# Fitting a helical minibinder to a Flavobacteriales nucleotidyltransferase domain

The binder covered a largely helical surface on its target, a nucleotidyltransferase domain-containing protein from Flavobacteriales. Nonpolar side chains ran through the middle of this surface, with charged and polar groups on the helices, strands and loops around them.

Target sequence: MLKNLIAKDREGFKHLCETHEVASLHAFGSSVAGDFNESSDVDLIVDFKAKDPLRFGELMLALWDKLEGFFGRKVDLLTLRSVKNPVMLSEIDRTKLLVYDGSQAQVLV

Starting binder, 64 residues: KDDSILFLIDFFLSLIRYIKFFSDRDKAKSASKDKKEKVEEERKELIKEAKSLFLAILRALAKQ

Predicted structure:
């Protein structure tokens, strides 16, 4: 389960999100509702506190690499805005799970 | 402009999803473990190159 990976180093996960100005991080799809195993990619949706789009892009790229290091596997890091496929949007809406809340600097799983 | 940069971010993320989708399909078609590993290595290289190009574009826009 994805939450077990976060629980192994909850403070490290919190630190990564804090230092990259994460406003919210959600897991979705098979990372939440499917058969999640050691070979599964981690599917995440991120938003950042940054107002500047260039800062947003820089934080996204930096966080992406750090999350792959943290989870020890591939991460698909998305913004909700970037998803246009209605089937994928429906699955995200149905399965999304908030794992980090930047307003409280709090890991929620 | 801010809207143009947000569009580029959205486009970049869509491109990465396409690369993953076609890599996964090619691995599913592959007859051997060696071919699956080669497809995965190509996926990693494409994503690495796409990230590097995208960062260069962001930095170029920051200088304007």

The target's nonpolar stretch included Pro53, Leu54, Met60, Leu61, Trp64 and Leu78, and the binder laid its first and second helices across it. All structures and changes in binding described here came from computation, not experiment. Each step mutated the current lead, the best design up to that point, and mutation labels always refer to the binder.

## 1. F12L and R17M

In predicted binding, F12L with R17M was a setback from the starting design. On the binder's first helix, Phe12 had rested against target Met60, Leu61 and Trp64, and Arg17 against target Leu78 and Met88. The variant could not be placed reliably, so its contacts were unknown, and neither mutation could be blamed alone. Both were dropped.

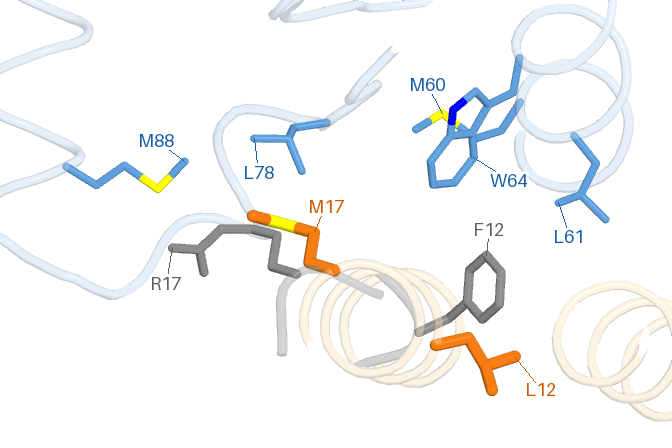
F12L and R17M, with old side chains in gray, new ones in orange, and target Met60, Leu61, Trp64, Leu78 and Met88 in blue. Dashes in these pictures mark polar contacts in a single prediction; only those that persist from model to model count as bonds in the text.

## 2. D2E

Incorporating D2E left predicted affinity about the same, and the current lead stood. Near the start of the first helix, either acid touched target Pro53 and lay close to target Asp52. Lengthening the side chain did not remove that pairing of negative charges.

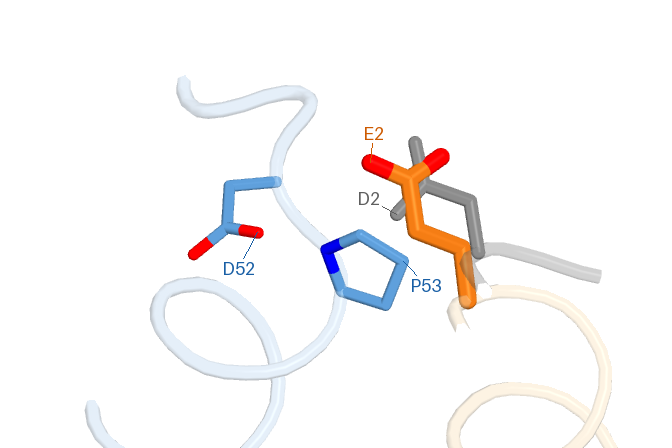
D2E beside target Asp52 and Pro53.

## 3. L6W

Modeling suggested that, with L6W, the binder gained a great deal of affinity. Leu6, on the first helix, had touched target Pro53 and Arg81. Tryptophan kept both and reached target Phe56, while binder Ile9 also met Pro53. Its broad indole ring probably covered this nonpolar patch more fully. The variant became the current lead.

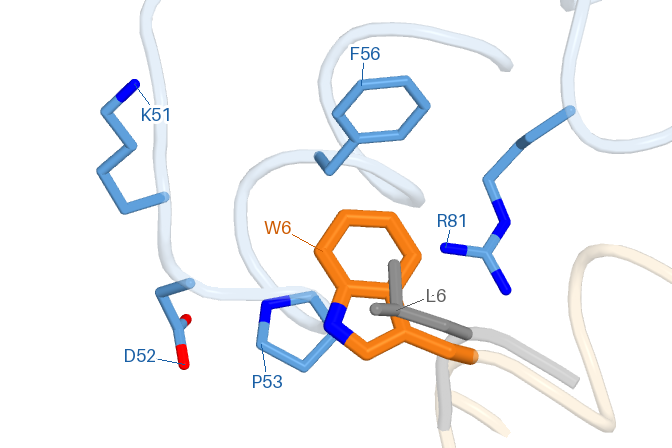
L6W among target Pro53, Phe56 and Arg81.

## 4. K20R and E41K

Against the current lead, the variant with K20R and E41K lost heavily on predicted affinity and was discarded. Binder Lys20, on the first helix, had formed salt bridges with target Asp41 and Asp76. Arginine kept only the Asp76 bridge and leaned against target Lys74. Binder Ile9 and Phe12 also lost touch with target Met60. Binder position 41, on the second helix, made no lasting target contact in either form, though its charge reversal may have acted indirectly.

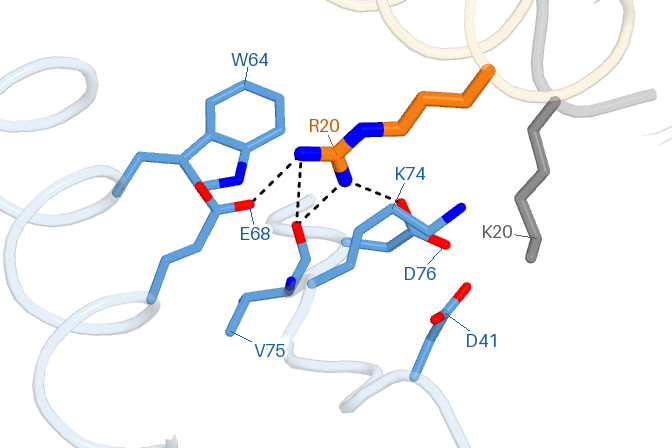
K20R near target Asp41, Lys74 and Asp76.

## 5. L58Y

In terms of computed binding, L58Y fell far behind the current lead. Binder Leu58, on the second helix, had sat against target Gly57, where the lack of a side chain lets helices approach closely. Tyrosine may have been too bulky or polar there, but no dependable bound structure emerged to show this. Leucine stayed.

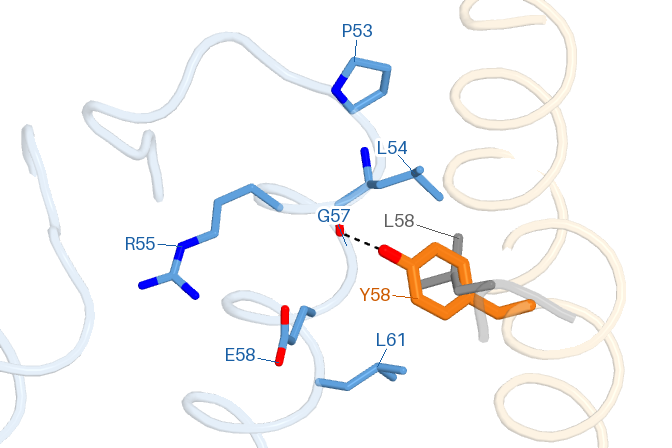
L58Y facing target Leu54, Gly57 and Leu61.

## 6. D10K and L61Q

Incorporating D10K and L61Q reduced predicted affinity, so neither was kept. Binder Asp10, on the first helix, had made a salt bridge with target Arg81. Lysine lost it and sat near the equally positive target Lys84, and the binder shifted. On the second helix, binder Leu61 had only grazed target Leu54, and glutamine found no consistent partner. The charge reversal was a plausible cause, although it was not tested alone.

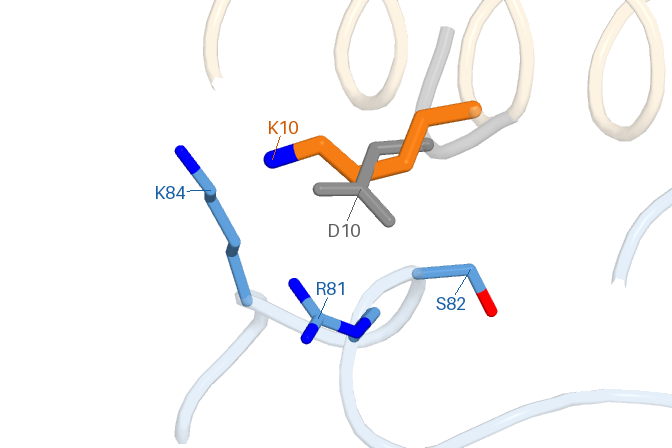
D10K beside target Arg81, Ser82 and Lys84.

## 7. D10E and K51R

Modeling suggested that the binder lost affinity with D10E and K51R. Binder Glu10 preserved the bridge to target Arg81 but no longer touched Ser82. On the second helix, binder Lys51 had lain along target Leu61 and Trp64 while pairing with Asp65 and Glu68; arginine retained only Asp65. The binder also shifted, so conserving charge had not conserved the fit. The current lead was unchanged.

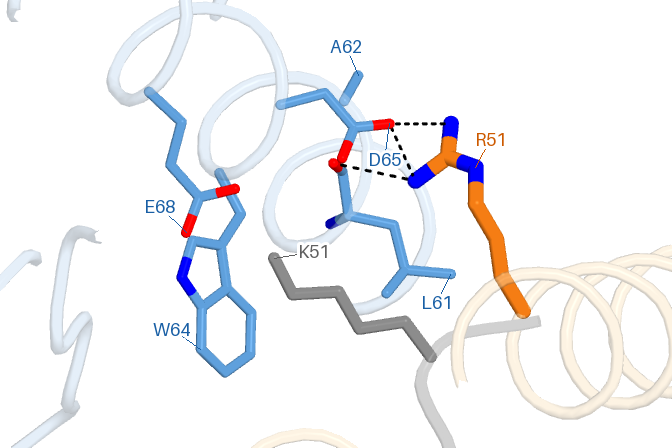
K51R with target Leu61, Trp64, Asp65 and Glu68.

## 8. W6V and R43Y

Against the current lead, the variant with W6V and R43Y roughly tied on predicted affinity and was not adopted. Valine kept target Pro53 and Arg81 but fell short of Phe56. On the second helix, binder position 43 traded a salt bridge with target Asp41 for contact with Lys74. The tyrosine may have offset a loss at position 6, but the two effects could not be separated.

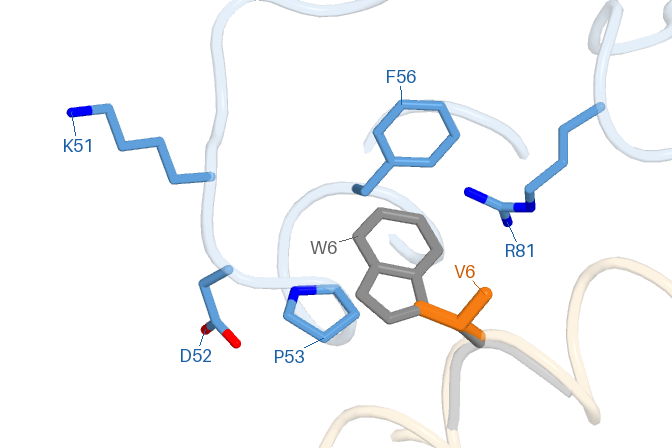
W6V near target Pro53, Phe56 and Arg81.

## 9. L13I

For predicted binding, L13I was a move backward, and leucine was retained. Binder Leu13, midway along the first helix, had contacted target Met60, Trp64, Thr79 and Ser82. Isoleucine exchanged Trp64 for Leu78, while binder Ile9 and Phe12 came away from Met60. Branching closer to the backbone probably disturbed the packing at the center of the interface.

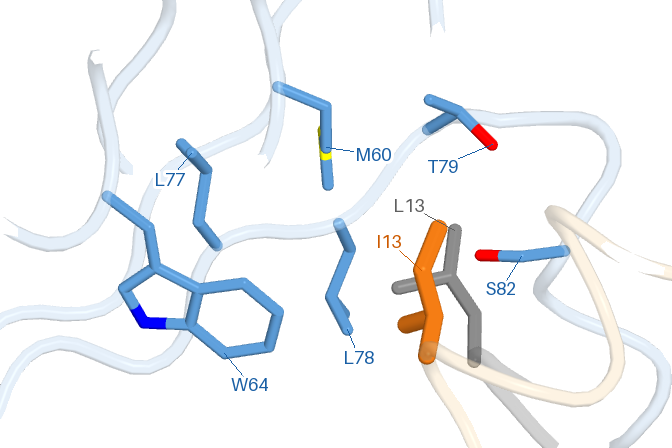
L13I among target Met60, Trp64, Leu78, Thr79 and Ser82.

## 10. W6F

Incorporating W6F lowered predicted affinity, so tryptophan stayed. Phenylalanine touched the same target residues, Pro53, Phe56 and Arg81, so its own partners did not explain the result. Elsewhere, binder Ile9 lost target Pro53 and binder Phe12 lost target Trp64, but those losses had also accompanied the tie in step 8.

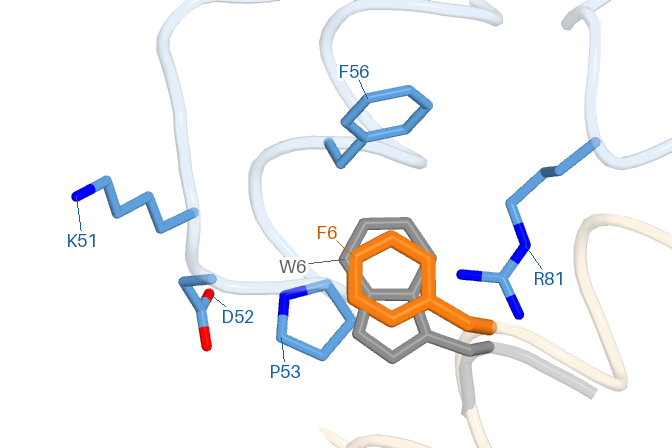
W6F against target Pro53, Phe56 and Arg81.

## 11. R17Q

Modeling suggested that R17Q gained the binder affinity, and it joined the current lead. Binder Arg17 had touched target Leu78 and Met88 and hydrogen-bonded to Ser82. Glutamine kept only Leu78 in this model, so the contacts offered no clear explanation. A shorter, neutral side chain may simply have been less costly to place beside nonpolar groups.

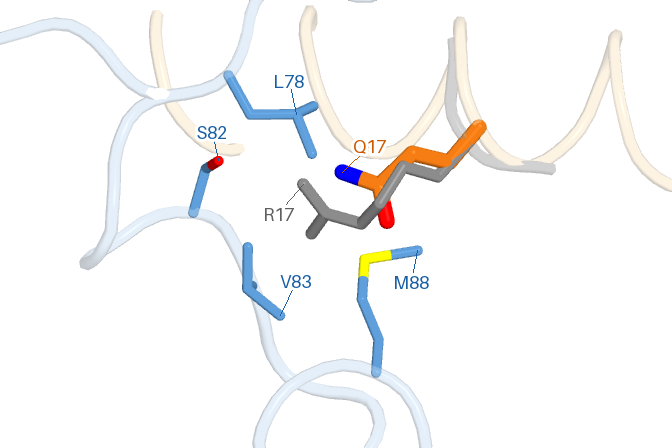
R17Q beside target Leu78, Ser82 and Met88.

## 12. I5L

The I5L variant drew about level with the current lead on computed affinity and was set aside. Binder Ile5, early in the first helix, had touched target Pro53 and Leu54. Leucine kept only Pro53, but binder Ala62 picked up target Leu54, perhaps balancing the loss.

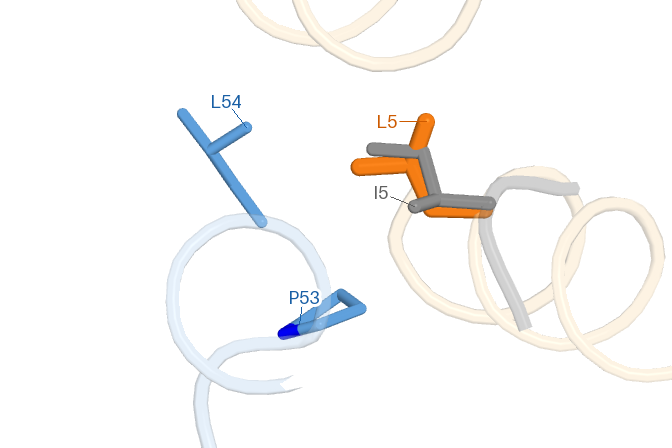
I5L next to target Pro53 and Leu54.

## 13. S14Q and F54L

In predicted binding, S14Q with F54L improved on the current lead, and both were carried forward. On the first helix, binder Ser14 had brushed target Ser82, and glutamine lightly reached Lys84 as well. On the second, binder position 54 met target Leu61 with either side chain. Binder Gln17 gained a hydrogen bond to target Ser82, which may have helped, but neither mutation could be credited separately.

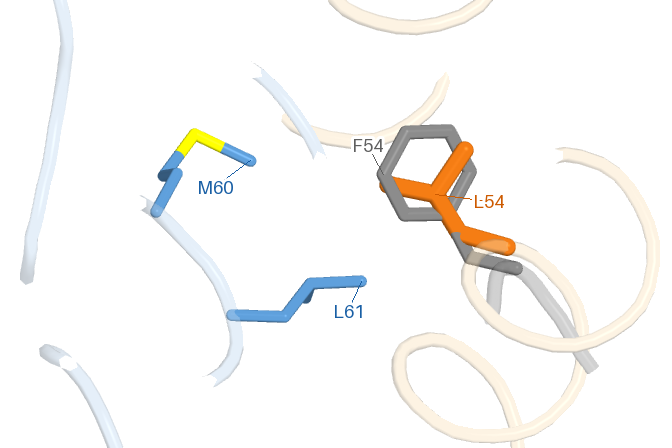
F54L opposite target Met60 and Leu61.

## 14. D10E and L58E

Incorporating D10E and L58E sharply reduced predicted affinity, and both were dropped. Binder Asp10 had paired with target Arg81, and binder Leu58 had covered target Leu54 and Gly57. The variant's placement was too uncertain to yield contacts. Burying a charge at position 58 was probably costly, though D10E had also appeared in the losing pair of step 7.

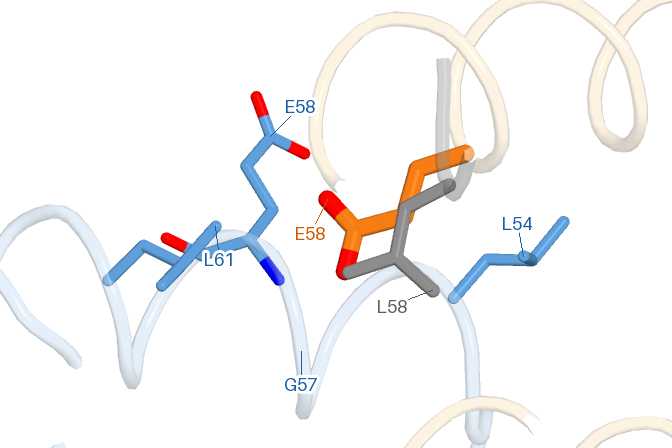
L58E near target Leu54, Gly57, Glu58 and Leu61.

## 15. W6Y and Q17W

Modeling suggested a large loss of affinity with W6Y and Q17W, leaving the current lead in place. Tyrosine kept target Pro53 and Phe56, added Arg81 and hydrogen-bonded to the backbone of target Lys51. Binder Trp17 spread over target Asp76, Leu78 and Met88 but gave up glutamine's hydrogen bond to Ser82. Binder Ile9 also lost target Pro53. With gains alongside these losses, the contacts did not account for so large a drop.

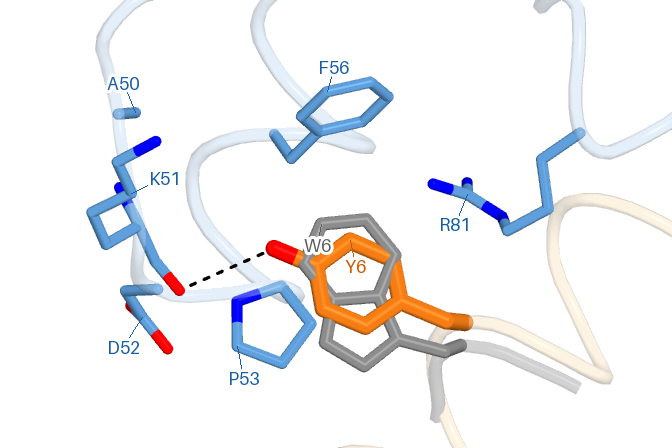
W6Y among target Lys51, Pro53, Phe56 and Arg81.

## 16. I16T and K20R

The variant with I16T and K20R won on predicted affinity and became the current lead. On the first helix, binder Ile16 had pressed against target Trp64, whereas threonine only skimmed Trp64 and Leu78. Binder Lys20 had bridged to target Asp41 and touched Asp76; arginine formed salt bridges with Asp41, Asp43 and Asp76. Its wide guanidinium group can span clustered acids, yet K20R had been part of a heavy loss in step 4. Its value therefore seemed to depend on the surrounding sequence, possibly including the smaller Thr16.

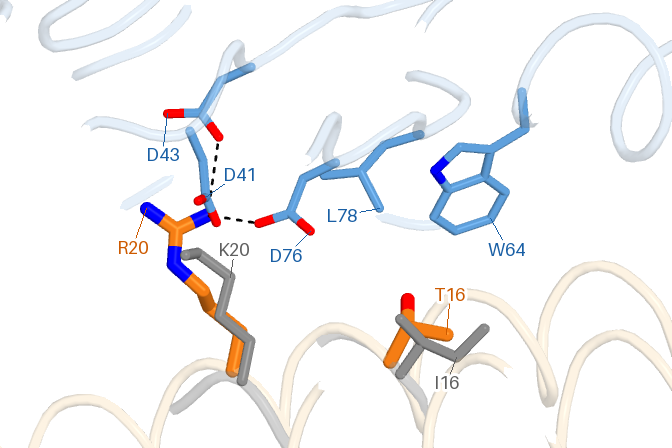
I16T and K20R with target Asp41, Asp43, Trp64, Asp76 and Leu78.

## What the target wants from a binder

The best design came from step 16 and carried L6W, S14Q, I16T, R17Q, K20R and F54L. It was predicted to bind far better than the starting design, and its interface was modeled with confidence.

Final sequence: KDDSIWFLIDFFLQLTQYIRFFSDRDKAKSASKDKKEKVEEERKELIKEAKSLLLAILRALAKQ

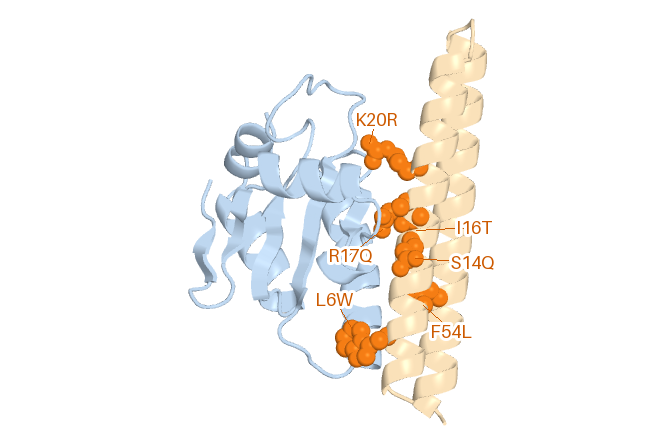
The final complex, with the target in pale blue, the binder in pale orange and side chains that differ from the start as orange spheres.

The predictions favored a nonpolar face on the binder's first helix: Trp6 over target Pro53 and Phe56, with Ile9, Phe12 and Leu13 around target Met60 and Trp64. On the second helix, they favored leucines at positions 54 and 55 against target Leu61, and at 58 against target Leu54 and Gly57.

Around that center, they favored complementary polar groups: binder Asp10 with target Arg81, neutral binder Gln17 with target Ser82, and binder Lys51 with target Asp65 and Glu68. Binder Arg20, in the company of Thr16, suited the target's Asp41, Asp43 and Asp76 cluster.

Single mutations argued against phenylalanine at binder position 6, isoleucine at 13 and tyrosine at 58. Paired mutations argued, less directly, against replacing binder Asp10 or Lys51, shrinking Phe12, or placing tryptophan at 17 or a negative charge at 58.